Biochemist: The target is a Streptomyces protein containing a type IV restriction endonuclease Mrr domain, and the binder is an antibody Fv.

Target sequence: MRARGGVIENPASSSKTMNALLRREGCTNVTVQGGHGDRGIDVSGLTSDGRRLVVQCKRFAPYLNITSPDMQKFVGAAKVLHSAEVALFVATCPFTSEALHIAAETGITVVHRGLLEQWSAGEPLEVLQ

Starting antibody: VH: QVQLQESGPGLVKPSETLSLTCTVSGFSIKNYNWHWVRQAPGKGLEWLGVINKLGDTYYNTPFTSRLTISVDTSKNQFSLKLSSVTAADTAVYYCARQYNNVLLHWGQGTLVTVSS VL: EIVLTQSPDFQSVTPKEKVTITCRASQSVGRNLHWYQQKPDQSPKLLIKHASTLESGIPSRFSGSGSGTDFTLTINSLEAEDAATYYCQQNSGHSPTFGQGTKLEIK

Where do they meet?

Structural biologist: Mostly at two target loops, one around Pro62, Tyr63, Leu64 and Asn65, the other around Pro94, with Arg113 on a nearby helix. Numbering is sequential along each chain, with antibody residues marked heavy or light. All structures and binding effects here are computed predictions, not experimental findings.

Biochemist: Does the variant with heavy Asn33→Leu, heavy Asn101→Trp and light Ser95→Met lose or gain affinity relative to the start?

Structural biologist: It is predicted to lose a great deal. Originally, heavy Asn33 hydrogen-bonds to target Asn65 and the Tyr63 backbone, while heavy Asn101 rests against target Leu64 and bonds to the Asn65 backbone. Light Ser95 only grazes target Tyr63. The variant cannot be placed reliably, so lost hydrogen bonds are only a plausible cause.

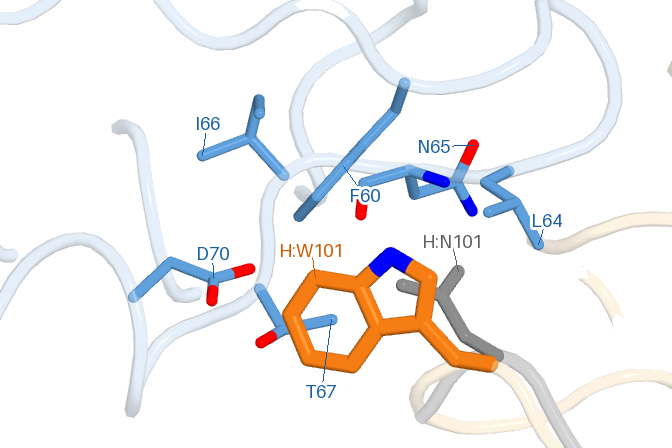
Heavy Asn101→Trp is overlaid on the earlier pose, old side chain gray and new orange, with target residues including Leu64 and Asn65 in blue. Each close-up shows one of several predicted models, with close polar atoms joined by dashes; a bond that most other predictions lack is treated as absent in the text.

Biochemist: Do heavy Tyr32→Arg, Asn33→Leu and Asp56→Glu improve on the start?

Structural biologist: No, predicted binding declines sharply, again with no dependable pose. Heavy Tyr32 hardly reaches target Glu98, but heavy Asp56 forms a salt bridge with target Arg113. Both variants so far put leucine, whose side chain cannot hydrogen-bond, at heavy 33. That makes it a suspect, though neither isolates it.

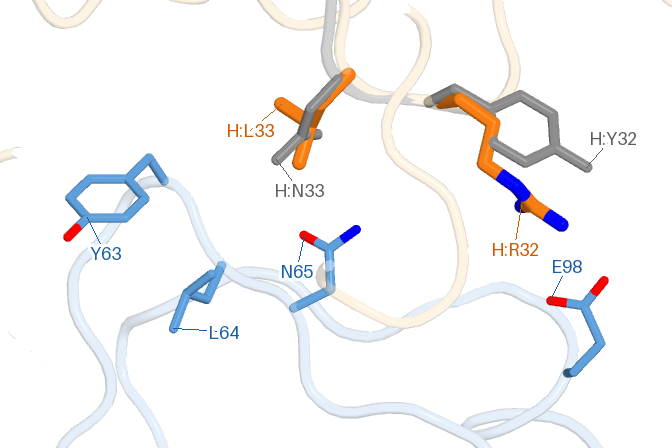
Heavy Asn33→Leu and Tyr32→Arg are overlaid on the earlier pose near target Tyr63, Asn65 and Glu98.

Biochemist: Would a variant with heavy Lys53→Met, heavy Asp56→Arg and light Asn91→Asp beat the start?

Structural biologist: Probably not; they are predicted to be about even, so the start stays. Heavy Met53 gives up lysine's hydrogen bond to the target Phe95 backbone, keeps Pro94 and adds Thr96. Heavy Arg56 replaces the salt bridge with a like charge beside target Arg113. Light Asp91 keeps its backbone bond to target Tyr63 and adds packing there. Gains may offset the repulsion.

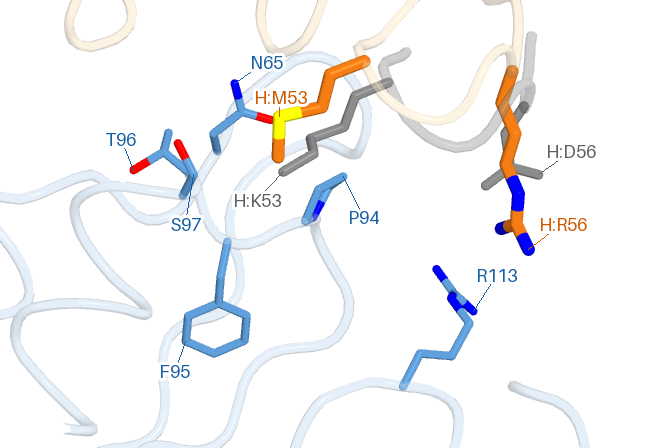
Heavy Lys53→Met and Asp56→Arg appear with target Pro94, Phe95, Thr96 and Arg113.

Biochemist: Should heavy Gln98→Val be avoided?

Structural biologist: No, it boosts predicted binding and becomes the running best. Glutamine hydrogen-bonds to the target Tyr63 backbone, whereas valine makes no consistent contact. However, the antibody shifts: heavy Val50 now meets target Tyr63, and heavy Asn52 bonds to the target Pro62 backbone and lies against Pro94. The smaller side chain may allow a fit worth more than the lost bond.

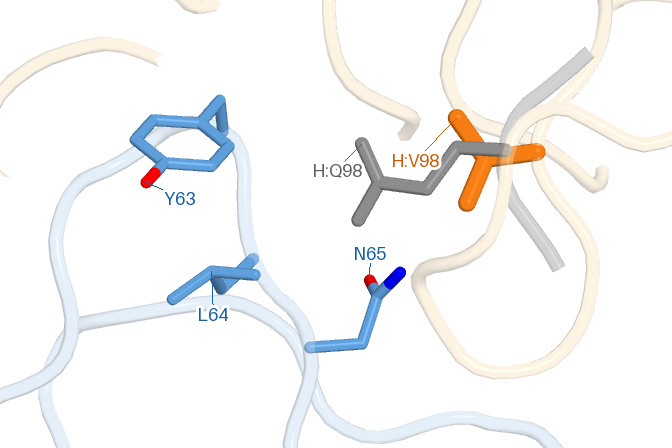
Heavy Gln98→Val is shown with target Tyr63, Leu64 and Asn65.

Biochemist: What does heavy Leu54→Tyr do to affinity?

Structural biologist: It leaves predicted affinity about where it is, and is not kept. Leucine touches target Pro94, and the larger ring also reaches Cys93 and Arg113. Broader contact alone brings no clear benefit here.

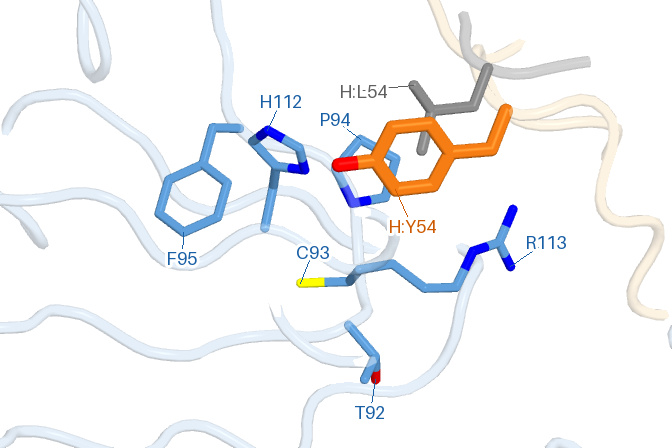
Heavy Leu54→Tyr appears beside target Cys93, Pro94 and Arg113.

Biochemist: Does combining heavy Leu54→Tyr, heavy Tyr58→Ile and light Asn32→Arg strengthen, weaken or preserve binding?

Structural biologist: It weakens binding, by this prediction. Heavy Tyr54 lies against target Pro94 and Arg113, heavy Ile58 keeps target Pro62 and Tyr63 while adding Gly5, and light Arg32 newly reaches target Leu64. Elsewhere, heavy Asn33 loses its hydrogen bond to target Asn65, and heavy Asn100 leaves target Thr67. Those indirect losses may outweigh the additions.

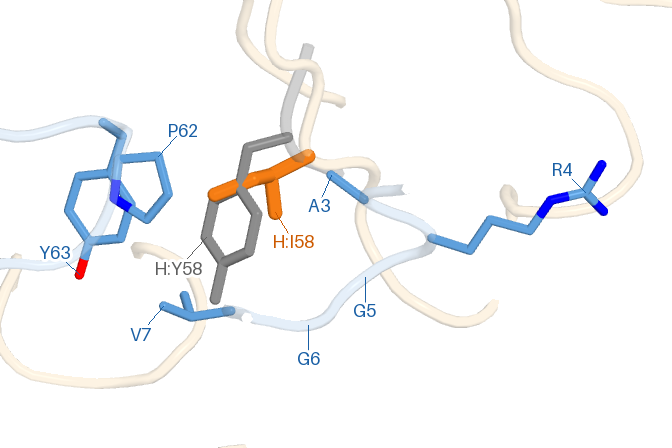
Heavy Tyr58→Ile is shown with target Gly5, Pro62 and Tyr63.

Biochemist: Does the variant with heavy Lys53→Met, Leu54→Tyr and Asn100→Asp lose or gain affinity?

Structural biologist: It gains predicted affinity, and all three mutations join heavy Val98 in the running best. Heavy Met53 stays against target Pro94 without the bond to Phe95, and heavy Tyr54 spreads over target Cys93, Pro94 and Arg113. Heavy Asp100 only skims target Thr67 and Pro69, and heavy Asn101 loses a hydrogen bond to target Asn65. Methionine and an aromatic ring may together suit proline's nonpolar surface, but no single mutation can take the credit.

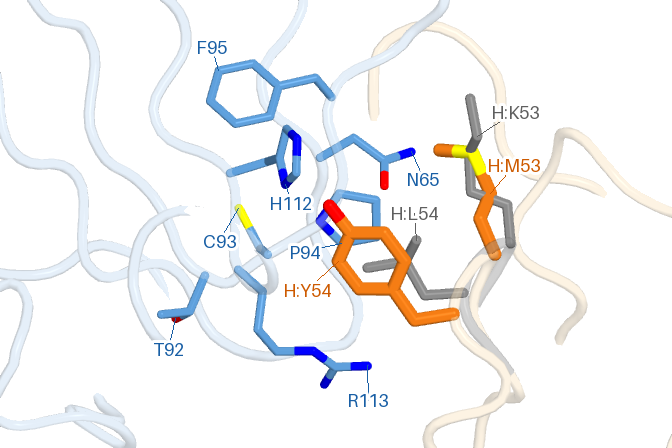
Heavy Leu54→Tyr and Lys53→Met appear with target Cys93, Pro94, Phe95 and Arg113.

Biochemist: Compared with that running best, does light Asn32→Arg improve binding?

Structural biologist: No, modelled binding is on a par, so it is not adopted. Asparagine touches and hydrogen-bonds to target Arg4, while arginine lies against target Leu64 in a shifted pose. It looks like an even trade.

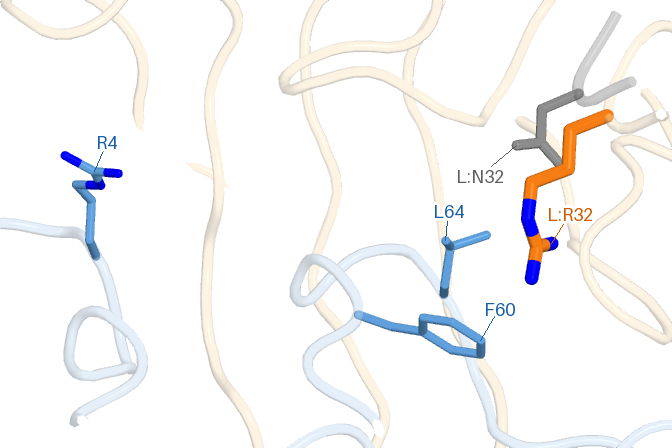
Light Asn32→Arg is shown with target Arg4, Phe60 and Leu64.

Biochemist: If built, would a variant with heavy Met53→Trp, Tyr58→Arg and Asn101→Arg beat the running best?

Structural biologist: Probably not; it is predicted to fall far short. The mutations replace residues that meet target Pro94, Pro62, Tyr63 and Leu64, and remove the heavy Asn101 amide that bonds to the target Asn65 backbone. Bulk or positive charge may fit poorly, but with no trustworthy pose the cause stays open.

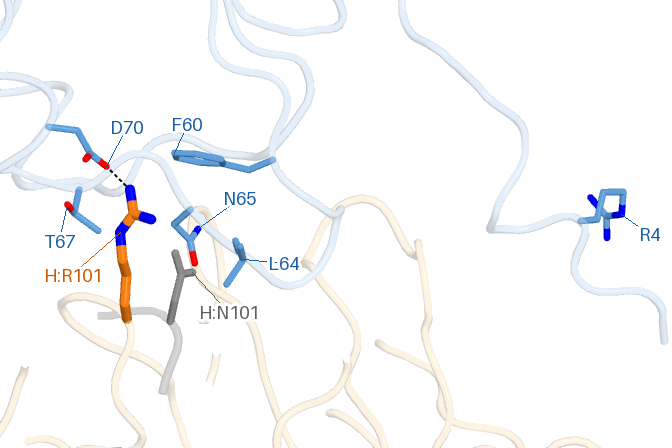
Heavy Asn101→Arg appears with target Leu64, Asn65, Thr67 and Asp70.

Biochemist: Should light Asn91→Leu be avoided?

Structural biologist: Yes, predicted binding drops steeply. Light Asn91 hydrogen-bonds to target Arg4 and, through its backbone, to target Tyr63. Leucine makes neither bond and rests against target Leu64, while the backbones of light His94 and Ser95 take up bonds to target Tyr63. This single mutation suggests that a small polar residue helps arrange the light-chain loop around that tyrosine.

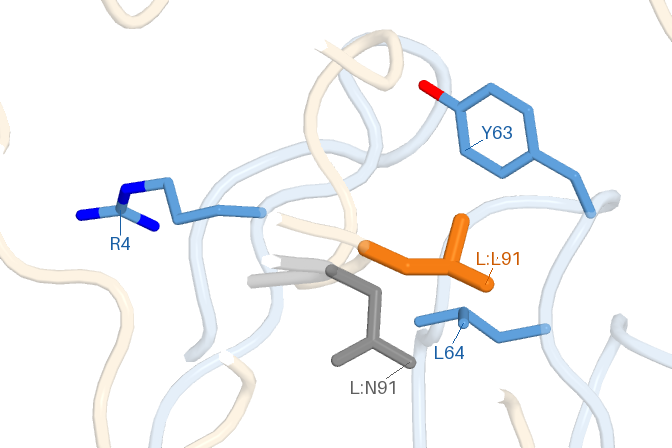
Light Asn91→Leu is shown with target Arg4, Tyr63 and Leu64.

Biochemist: What do heavy Tyr54→Leu, heavy Asp56→Ser and light Ser92→Gly do to affinity?

Structural biologist: They greatly reduce predicted affinity. Heavy Leu54 retains only target Pro94, and heavy Ser56 loses the salt bridge, so both positions let go of target Arg113. Light Gly92 keeps a backbone bond to target Gly6 but not Gly5. Heavy His35 and light Asn91 gain packing against target Tyr63. Releasing Arg113 may be the main cost, although the earlier variant with heavy Arg56 holds level without that salt bridge.

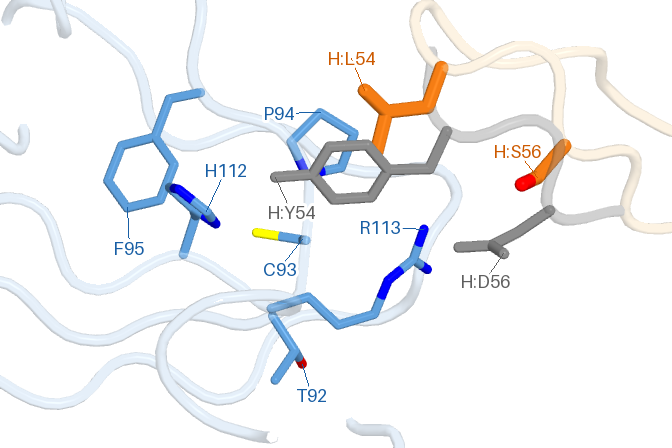
Heavy Tyr54→Leu and Asp56→Ser appear with target Cys93, Pro94 and Arg113.

Biochemist: What is your estimate for heavy Ile29→Val, heavy Tyr58→Ile and light Asn32→Arg: stronger, weaker or unchanged binding?

Structural biologist: Stronger, by this prediction, making it the new running best. Heavy position 29 has no stable target contact either way, and heavy Ile58 meets target Pro62 and Tyr63 as tyrosine does. Light Arg32 trades target Arg4 for Leu64. Light Asn91 gains packing against target Tyr63, while heavy Tyr54 loses target Cys93. Heavy Ile58 and light Arg32 also occur together in an earlier, losing variant, so context seems to matter. The contacts don't clearly explain the gain.

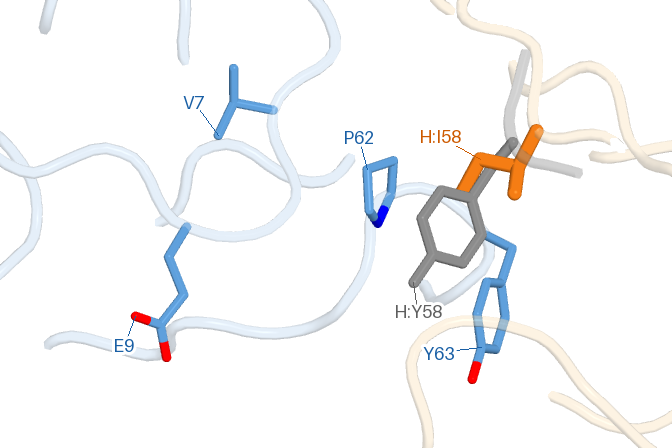
Heavy Tyr58→Ile is shown with target Val7, Glu9, Pro62 and Tyr63.

Biochemist: Is affinity lost or gained with heavy Tyr54→Asp, Val98→Tyr and Asn101→Ser?

Structural biologist: A large loss is predicted, and no reliable pose emerges. The variant removes the ring lying against target Pro94 and Arg113, and shortens the residue bonding to the target Asn65 backbone. It also adds bulk at heavy 98, where valine just brushes target Asn65 and shrinking the side chain appears helpful. Any of these could contribute.

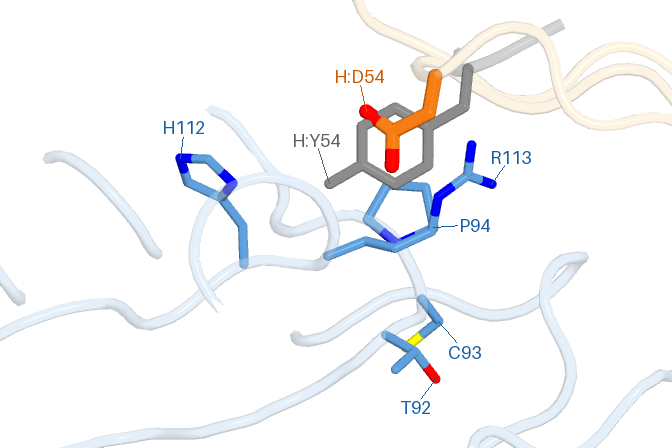
Heavy Tyr54→Asp appears beside target Pro94, His112 and Arg113.

Biochemist: Does light Ser92→Gly improve binding over the running best?

Structural biologist: No, computed binding is comparable, and serine stays. Serine only grazes target Tyr63 here, and glycine makes similarly faint contact with target Gly5, Gly6 and Tyr63. The serine side chain seems to contribute little.

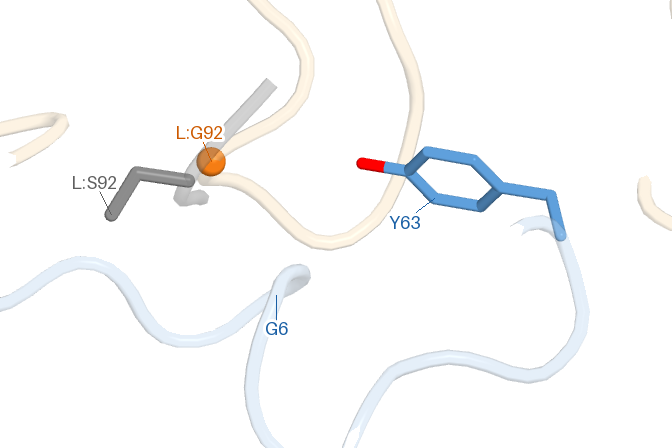
Light Ser92→Gly is shown with target Gly6 and Tyr63.

Biochemist: Would heavy Tyr54→Phe with light Arg32→Ser and light Ser92→Asp beat the running best?

Structural biologist: Probably not; it is expected to bind far less well. The pose moves, with heavy Phe54 keeping target Pro94 and Arg113 and adding Cys93. Light Ser32 exchanges target Leu64 for a hydrogen bond to Arg4, light Asp92 makes backbone bonds with target Gly5 and Gly6, and heavy His35 meets target Tyr63. These contacts don't account for so large a decline.

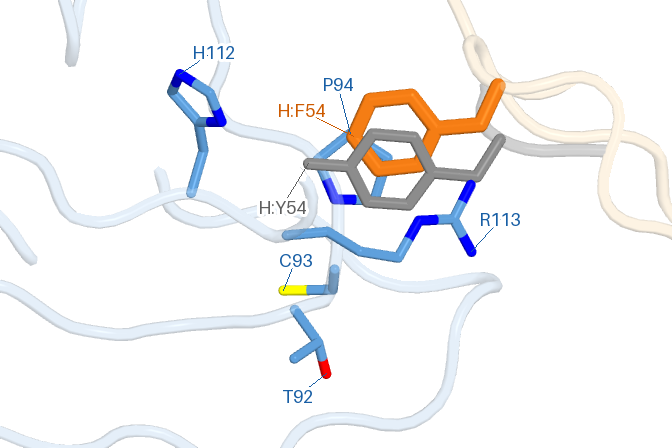
Heavy Tyr54→Phe appears with target Cys93, Pro94 and Arg113.

Biochemist: Should the combination of heavy Tyr99→Phe, light Asn91→Tyr and light Gly93→Phe be avoided?

Structural biologist: Yes, predicted binding falls sharply. Heavy Phe99 loses a faint contact with target Glu98. Light Tyr91 still touches target Tyr63 and Leu64, but bonds to the Tyr63 backbone instead of using its own. Light Phe93 keeps its backbone bond and adds target Phe60 and Leu64, while light Arg32 loses that leucine. Heavy Asn52 gains packing against target Pro62, and light Ser92 and His94 gain backbone bonds to target Tyr63. The two rings may distort the light-chain loop despite these additions, though neither is tested alone.

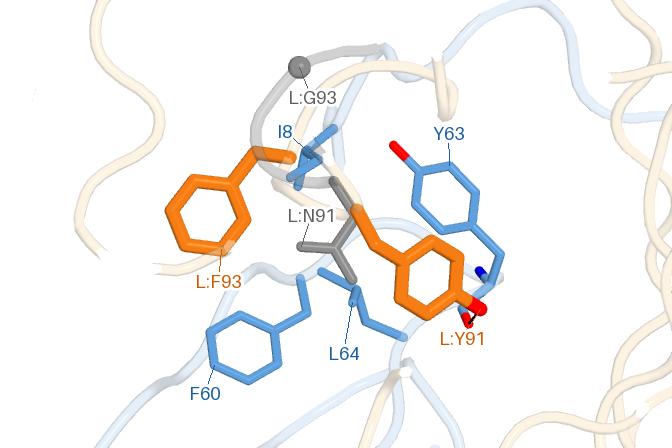
Light Gly93→Phe and Asn91→Tyr are shown with target Phe60, Tyr63 and Leu64.

Biochemist: Which design is best overall?

Structural biologist: The one carrying heavy Ile29→Val, Lys53→Met, Leu54→Tyr, Tyr58→Ile, Gln98→Val and Asn100→Asp, plus light Asn32→Arg. It is predicted to bind far better than the start, with a confidently modelled interface.

Its sequence is: VH: QVQLQESGPGLVKPSETLSLTCTVSGFSVKNYNWHWVRQAPGKGLEWLGVINMYGDTIYNTPFTSRLTISVDTSKNQFSLKLSSVTAADTAVYYCARVYDNVLLHWGQGTLVTVSS VL: EIVLTQSPDFQSVTPKEKVTITCRASQSVGRRLHWYQQKPDQSPKLLIKHASTLESGIPSRFSGSGSGTDFTLTINSLEAEDAATYYCQQNSGHSPTFGQGTKLEIK

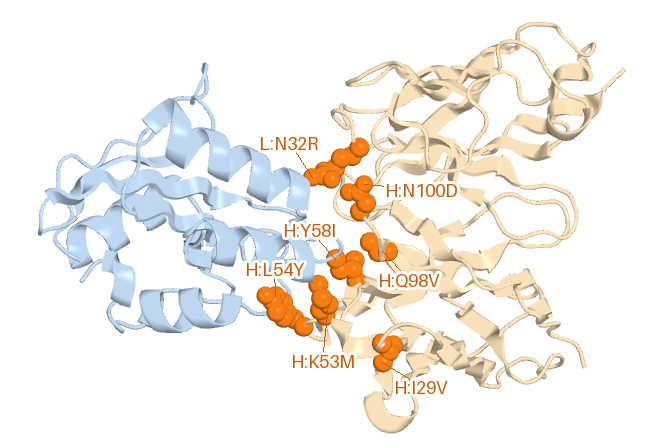
The final complex has the target in pale blue and the antibody in pale orange, with side chains that differ from the start as orange spheres.

Biochemist: What does this target want from a binder?

Structural biologist: The predictions favor surrounding target Tyr63 with nonpolar packing from heavy Val50, heavy Ile58 and light Pro96, plus backbone hydrogen bonds from light Asn91 and Gly93. They favor small amides at heavy 33, 52 and 101 to bond with that target loop's backbone, and accept the long light Arg32 against target Leu64. At target Pro94 and Arg113, the favored combination is heavy Met53, Tyr54 and Asp56: a flexible nonpolar chain, an aromatic ring and a negative charge. Compact valine at heavy 98 is the only mutation predicted to help on its own.

The predictions argue most directly against leucine at light 91. Replacing heavy Asn33 or Asn101, removing the ring at heavy 54, and adding rings at light 91 and 93 also look unfavorable, though that evidence comes only from combined mutations.